Student: The target is NADH dehydrogenase [ubiquinone] 1 alpha subcomplex assembly factor 3 from Micromonas: MGAGGSSVIDTYTERGFVVGGVEHRGSVFLYQDMTLLWKVKDIAEVTQASLTAAHALRPPPDLLIVGCGARIGALPRETAEFFRDGETAVEVLDTPNAVATYNILVQEGRSVAAAMILPRTEG

The starting binder is a 63-residue minibinder: MIVKYHIIILAPKTGKPLHELGFVGDEDDPDFRRKLRRLLRWLRRYVKKQGTITAKVIREELN

Modelled complex:
Amino acid sequence: MGAGGSSVIDTYTERGFVVGGVEHRGSVFLYQDMTLLWKVKDIAEVTQASLTAAHALRPPPDLLIVGCGARIGALPRETAEFFRDGETAVEVLDTPNAVATYNILVQEGRSVAAAMILPRTEG
Amino acid sequence: MIVKYHIIILAPKTGKPLHELGFVGDEDDPDFRRKLRRLLRWLRRYVKKQGTITAKVIREELN
């Protein structure tokens, strides 16, 4: 059941995410009832440019959950600094924890988007 | 028909791709069409507001 205007992630694998019963093969960007394929394969590729979608979608989310893959990692410094003074807070978690957190926040009606990298343990 | 819309954000000076998003679904589904219209509206507003980027949308049939 989709929450009022926002979609939860039903399940995921090393190859994709299932949202609203639909499989998306690859990394995804989610906001409200919109799921977009996101051409990012690891945390090093997360840049201002690859996250520009967060600024294009309106209203901007209060929080962006970044699932950084199977193991916790950090945003590149330049990317983290780009969001530090912006309207959207960024939270980086390994993808399993990011999915769980995102789903909880969506079900609570929070203003949250997600940028989820596949949880692959090796490339 | 299942389609994928490729949304490519381009740098204004060089036309270099800055990022690509995909939107996949059944274009005969009214819900998909509604979401696509909203996505394209957001894209149009964003491009206009920024004034320094352009966007390219490519439709691909996935049969």

Where do they meet?

Tutor: The binder's second strand pairs with the target's strand at L37. Its helix runs from target D33 and M34 across to T52, H55, A56 and L57. Every structure and every effect on binding here is a computational prediction, not a measurement.

Student: Call the best design so far the template. How does a candidate with A55I, in the binder's third strand, compare?

Tutor: It ranks higher and becomes the template. Neither side chain keeps contact with the target, though binder L18 now meets target A49, and binder W42 meets target Y31. Isoleucine suits strands, so it may steady the fold.

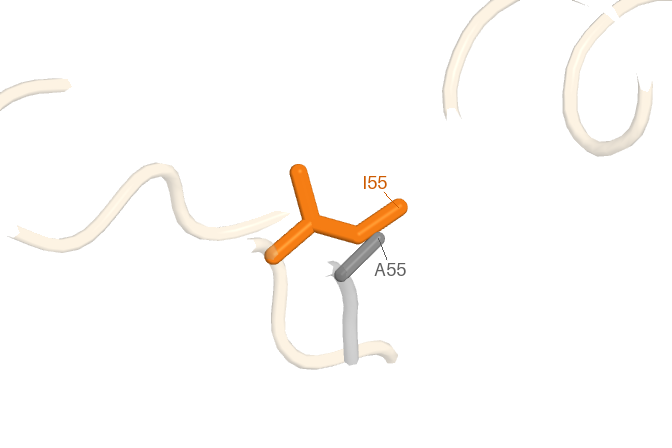
A55I has no target residue near enough to draw; close-ups show old side chains in gray, new ones in orange and target residues in blue. These views use one predicted model apiece and draw its polar contacts as dashes; the text goes by what most predictions agree on, which may be fewer bonds.

Student: What about F23D, in the second strand?

Tutor: Predicted binding is about the same, so the template stays. Aspartate lies against target L36 as phenylalanine does, suggesting that the ring is dispensable.

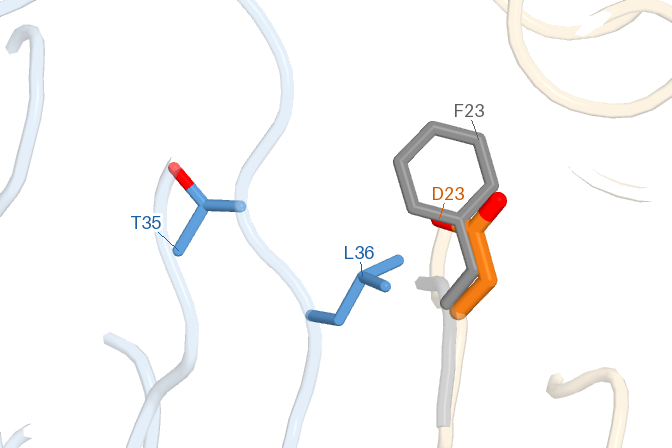
F23D is shown with target T35 and L36.

Student: And K4D+I9V+G22L, across the first two strands?

Tutor: That candidate ranks lower. Binder position 4 loses a faint contact with target L37, while V9 still reaches target T52. Binder L22 keeps the backbone hydrogen bond to L37 but adds bulk against it and target K39, and binder E20 loses its backbone bond and salt bridge to K39. Crowding is plausible, but no swap is isolated.

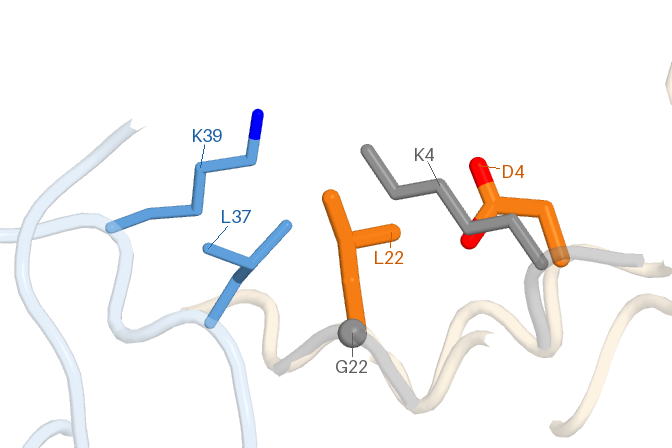
G22L and K4D are shown with target L37 and K39.

Student: What does I2M do in the first strand?

Tutor: The ranking is essentially level, and the swap is left out. Neither hydrophobic side chain has a lasting contact with the target.

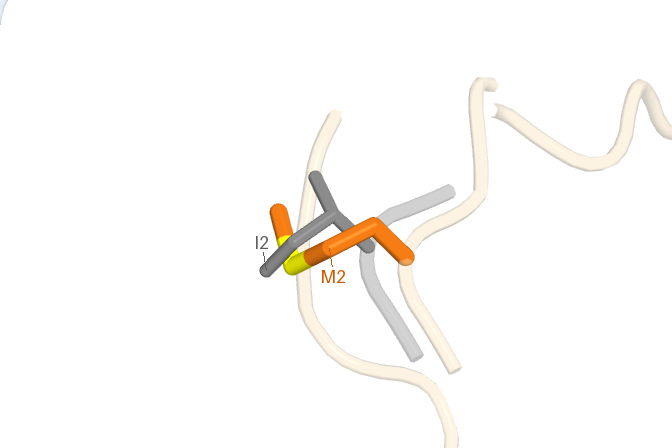
I2M is shown, with no target residue close enough to draw.

Student: How about I9V+L21F+Y46L, spanning strands and helix?

Tutor: Predicted binding is much weaker. The shorter binder V9 lets go of target T52. Binder F21 keeps target L36 but trades W38 for A53. On the helix, Y46 spans target T52, H55 and A56, whereas leucine reaches only A56. Any of these changes in fit could contribute.

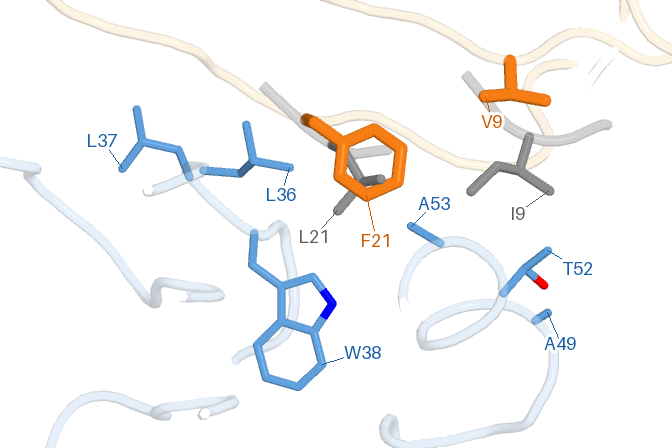
L21F and I9V are shown with target L36, L37, W38, A49, T52 and A53.

Student: Does R34K, on the helix, matter?

Tutor: The calculation is about indifferent, so arginine stays. It only grazes target D33 in this template, and lysine drops that contact while keeping the positive charge.

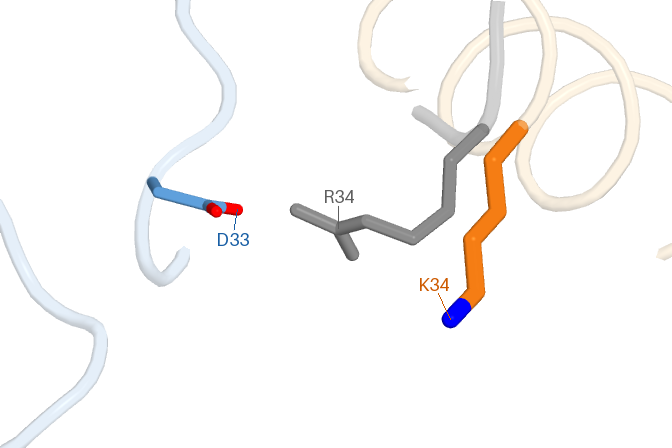
R34K is shown with target D33.

Student: What happens with E20W in the second strand?

Tutor: It ranks about the same and is not kept. Glutamate's salt bridge and backbone bond to target K39 go, while tryptophan rests against target L37 and K39. Other contacts shift too, with binder L39 gaining target L57. The new packing may offset the lost polar bonds.

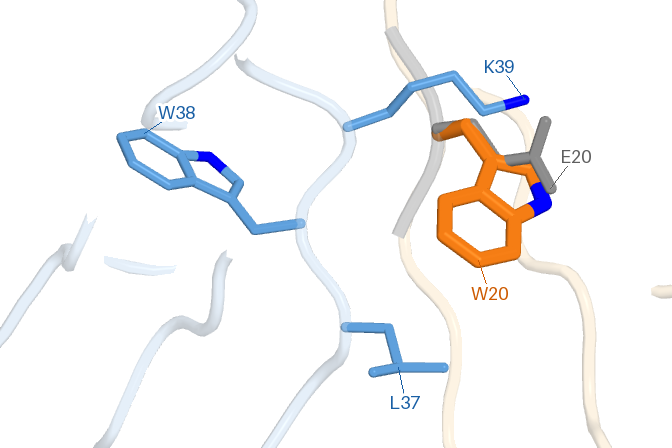
E20W is shown with target L37, W38 and K39.

Student: And L43V, on the helix?

Tutor: The calculation disfavors it. Leucine brushes target T52 and A56, valine only A56, and binder E20 loses its backbone bond to target K39. Valine is shorter and less suited to helices, so it may support this region less well.

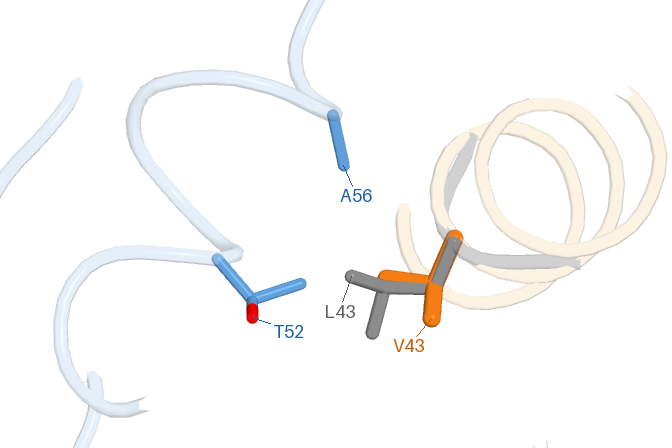
L43V is shown with target T52 and A56.

Student: How does A11D+K35R+Q50A fare?

Tutor: Predicted binding is stronger, and all three swaps enter the template. Binder positions 11, in the first strand, and 50, on the helix, make no steady target contact before or after. At helix position 35, arginine keeps lysine's hydrogen bond to the backbone of target D33 and adds a salt bridge to it, while leaving target M34. That charge pairing could help, but the credit belongs to the group.

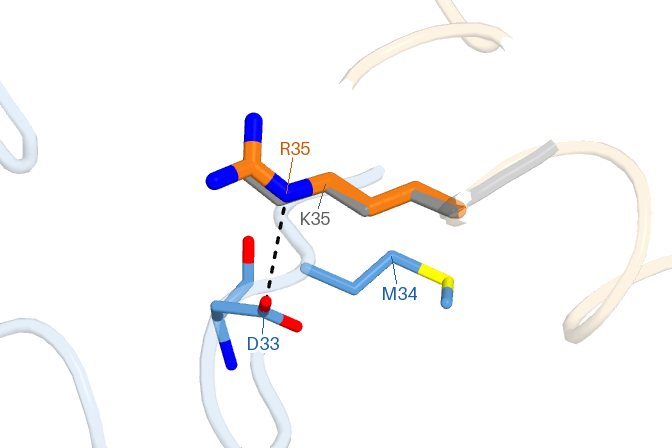
K35R is shown with target D33 and M34.

Student: What of V24L+Y46S, in the second strand and helix?

Tutor: It ranks far lower. Binder L24 sits more fully against target L37 than valine does, but S46 keeps only target A56, losing T52 and H55. Binder E20 also loses its backbone bond to target K39. The missing ring is a likely cause, echoing the candidate with Y46L, though neither swap comes alone.

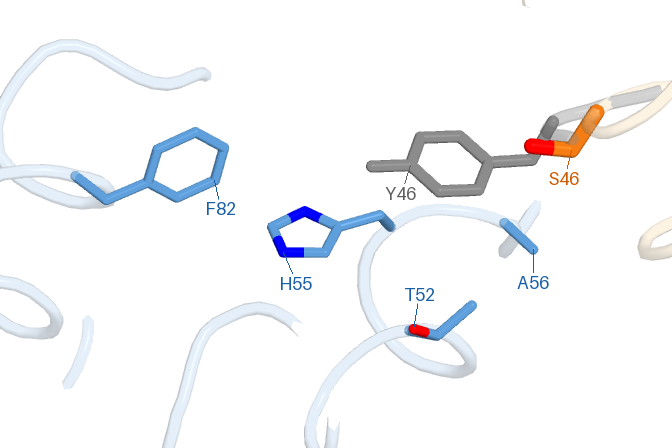
Y46S is shown with target T52, H55, A56 and F82.

Student: And I9V+L18P+V24T, all in strands?

Tutor: The calculation strongly disfavors them. Binder V9 retains target T52, but P18 loses target A49 and T24 loses a light touch on target L37. Binder H19 also leaves target W38. Proline lacks a backbone NH and may distort the pairing strand, although the other swaps could share the blame.

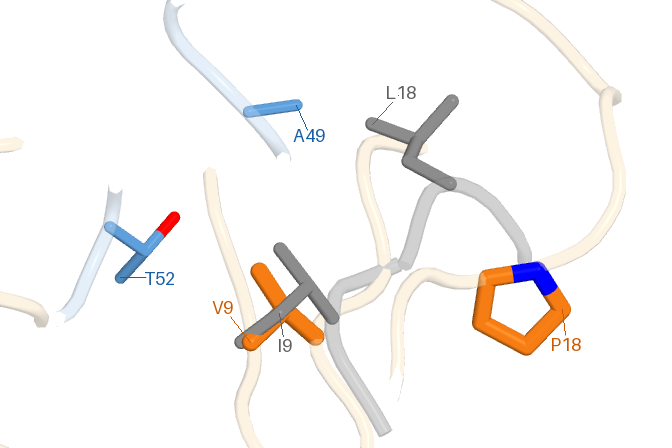
I9V and L18P are shown with target A49 and T52.

Student: What about P12K, in a binder loop?

Tutor: It is favored by the calculation and joins the template. Neither residue has steady contact with the target, but binder L21 gains target A53. A more flexible loop might let the neighboring strand settle; the contacts give no direct explanation.

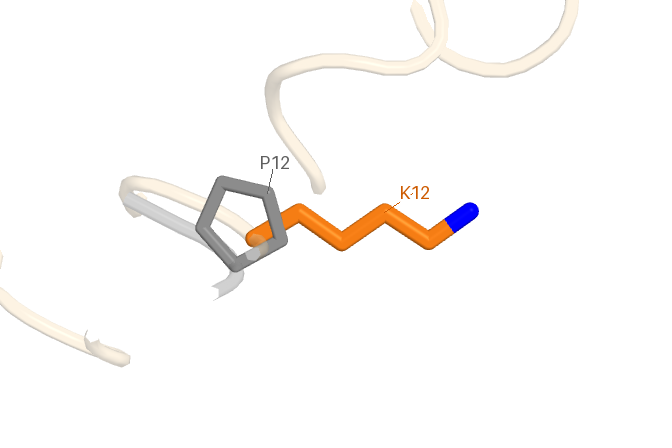
P12K is shown, with no target residue near enough to draw.

Student: What if I2M+F23D go in together?

Tutor: The pair ranks higher, and both are carried forward. Binder M2 remains away from the target, and D23 keeps target L36 while giving up phenylalanine's contact with M34. Binder R35 loses its salt bridge to target D33, and binder W42 its hydrogen bond to the backbone of target R58. These contacts don't explain the gain. Each swap is neutral alone on an earlier template, so the pairing or the background may matter.

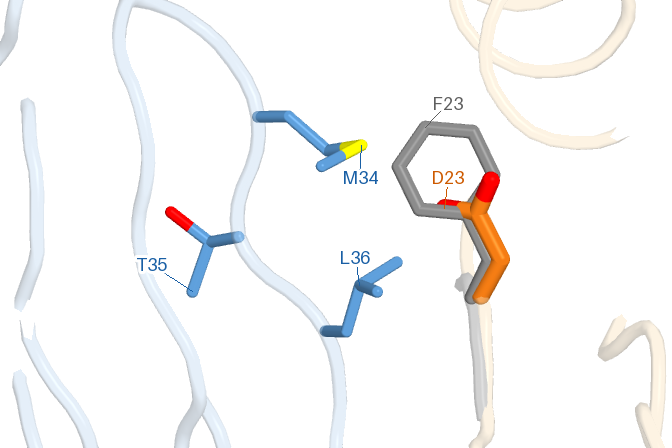
F23D is shown with target M34, T35 and L36.

Student: How does W42I do on the helix?

Tutor: Predicted binding is far weaker. Tryptophan covers target Y31, A56, L57 and R58, while isoleucine reaches only A56, and binder L21 loses target A53. This broad patch seems to need a large, flat side chain that a small branched one cannot replace.

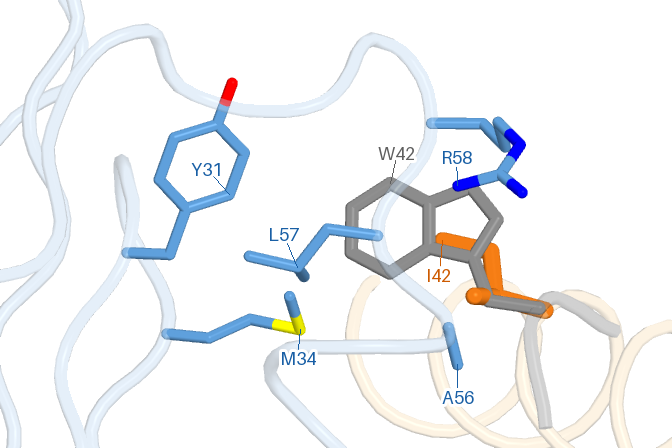
W42I is shown with target Y31, M34, A56, L57 and R58.

Student: And E20K+R35L+Y46F?

Tutor: That ranks much lower, and the binder's placement is too uncertain to read new contacts. Chemically, binder K20 would repel target K39, L35 cannot pair with the charge of target D33, and F46 lacks tyrosine's hydroxyl near target T52 and H55. Which matters most is unresolved.

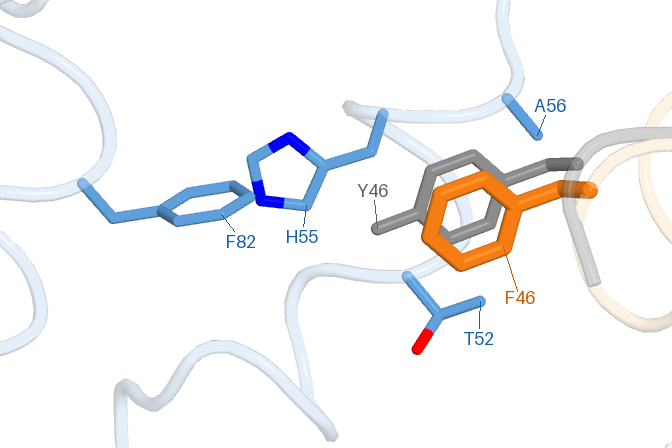
Y46F is shown with target T52, H55, A56 and F82.

Student: What about R35F+K49Q, both on the helix?

Tutor: It is heavily disfavored by the calculation. Binder F35 lies against target D33 and M34, putting a nonpolar ring where arginine offers a complementary charge. Binder Q49 skims target R58 and removes lysine's like-charge pairing with it, while binder L21 loses target A53. Since easing repulsion should help, R35F is the likelier cause, but that is an inference.

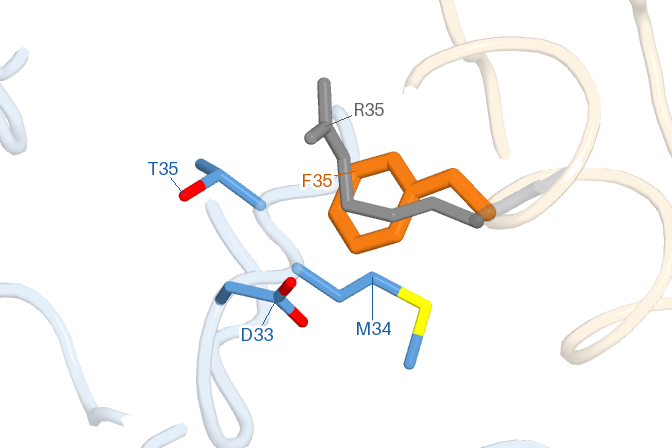
R35F is shown with target D33, M34 and T35.

Student: How does G22F fare in the second strand?

Tutor: Predicted binding is much weaker. The backbone bond to target L37 survives, but the ring presses against L37 and K39, and binder L21 leaves target A53. Along with the candidate containing G22L, this suggests that glycine lets the strands sit close, and that added contact can mean crowding.

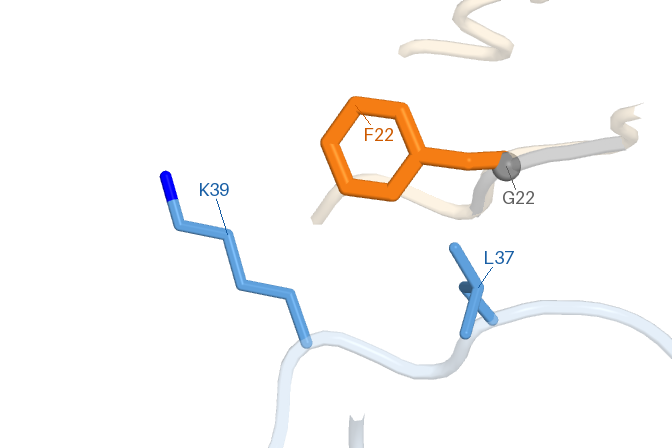
G22F is shown with target L37 and K39.

Student: And L43T, on the helix?

Tutor: It ranks far lower. Leucine lightly touches target T52, A53 and A56; threonine loses A53, and binder L21 loses target L36. Like valine, threonine is short and branched near the backbone, and it is polar too. Leucine may therefore brace the interface more than its faint contacts suggest.

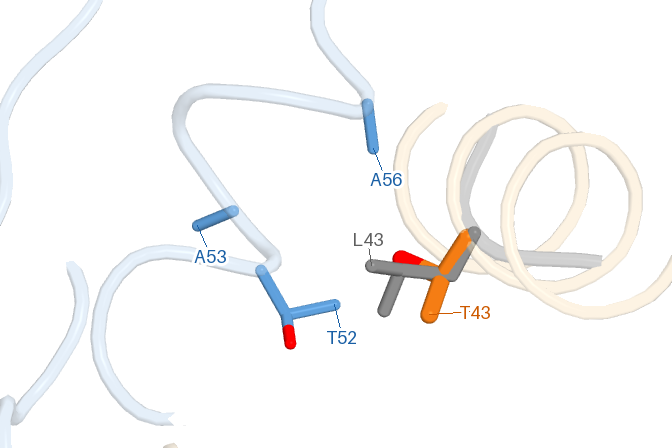
L43T is shown with target T52, A53 and A56.

Student: Which design comes out best overall?

Tutor: The template carrying I2M+A11D+P12K+F23D+K35R+Q50A+A55I. It ranks far higher than the start, with a confidently predicted interface: MMVKYHIIILDKKTGKPLHELGDVGDEDDPDFRRRLRRLLRWLRRYVKKAGTITIKVIREELN

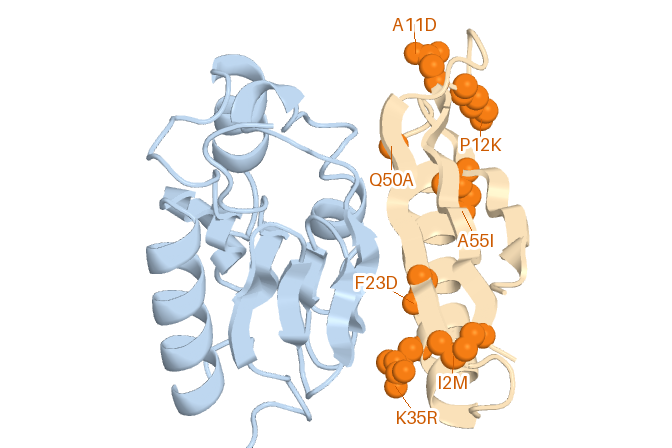
The final complex shows the target in pale blue and the binder in pale orange, with side chains that differ from the start as orange spheres.

Student: So what does this target want from a binder?

Tutor: The predictions favor a closely paired strand beside a helix bearing large aromatic side chains. On the strand, they favor glycine at binder position 22, opposite target L37. Binder L21 against target L36, W38 and A53, and L18 against target A49, look worth keeping, though they change only in groups. Binder position 20 accepts glutamate or tryptophan beside target K39, and position 23 needs no ring.

On the helix, the clearest preferences are binder W42, across target Y31 and A56 to R58, and L43 as support. Binder Y46 over target T52, H55 and A56, and arginine at binder position 35 facing target D33, also appear favored, on evidence from combined swaps.

The predictions argue against bulk at binder position 22, isoleucine at 42 and short branched residues at 43. Less certainly, they argue against proline in the pairing strand, small side chains at 46 and nonpolar ones at 35. Positions away from the interface deserve attention too, since A55I and P12K each strengthen predicted binding without steady contact with the target.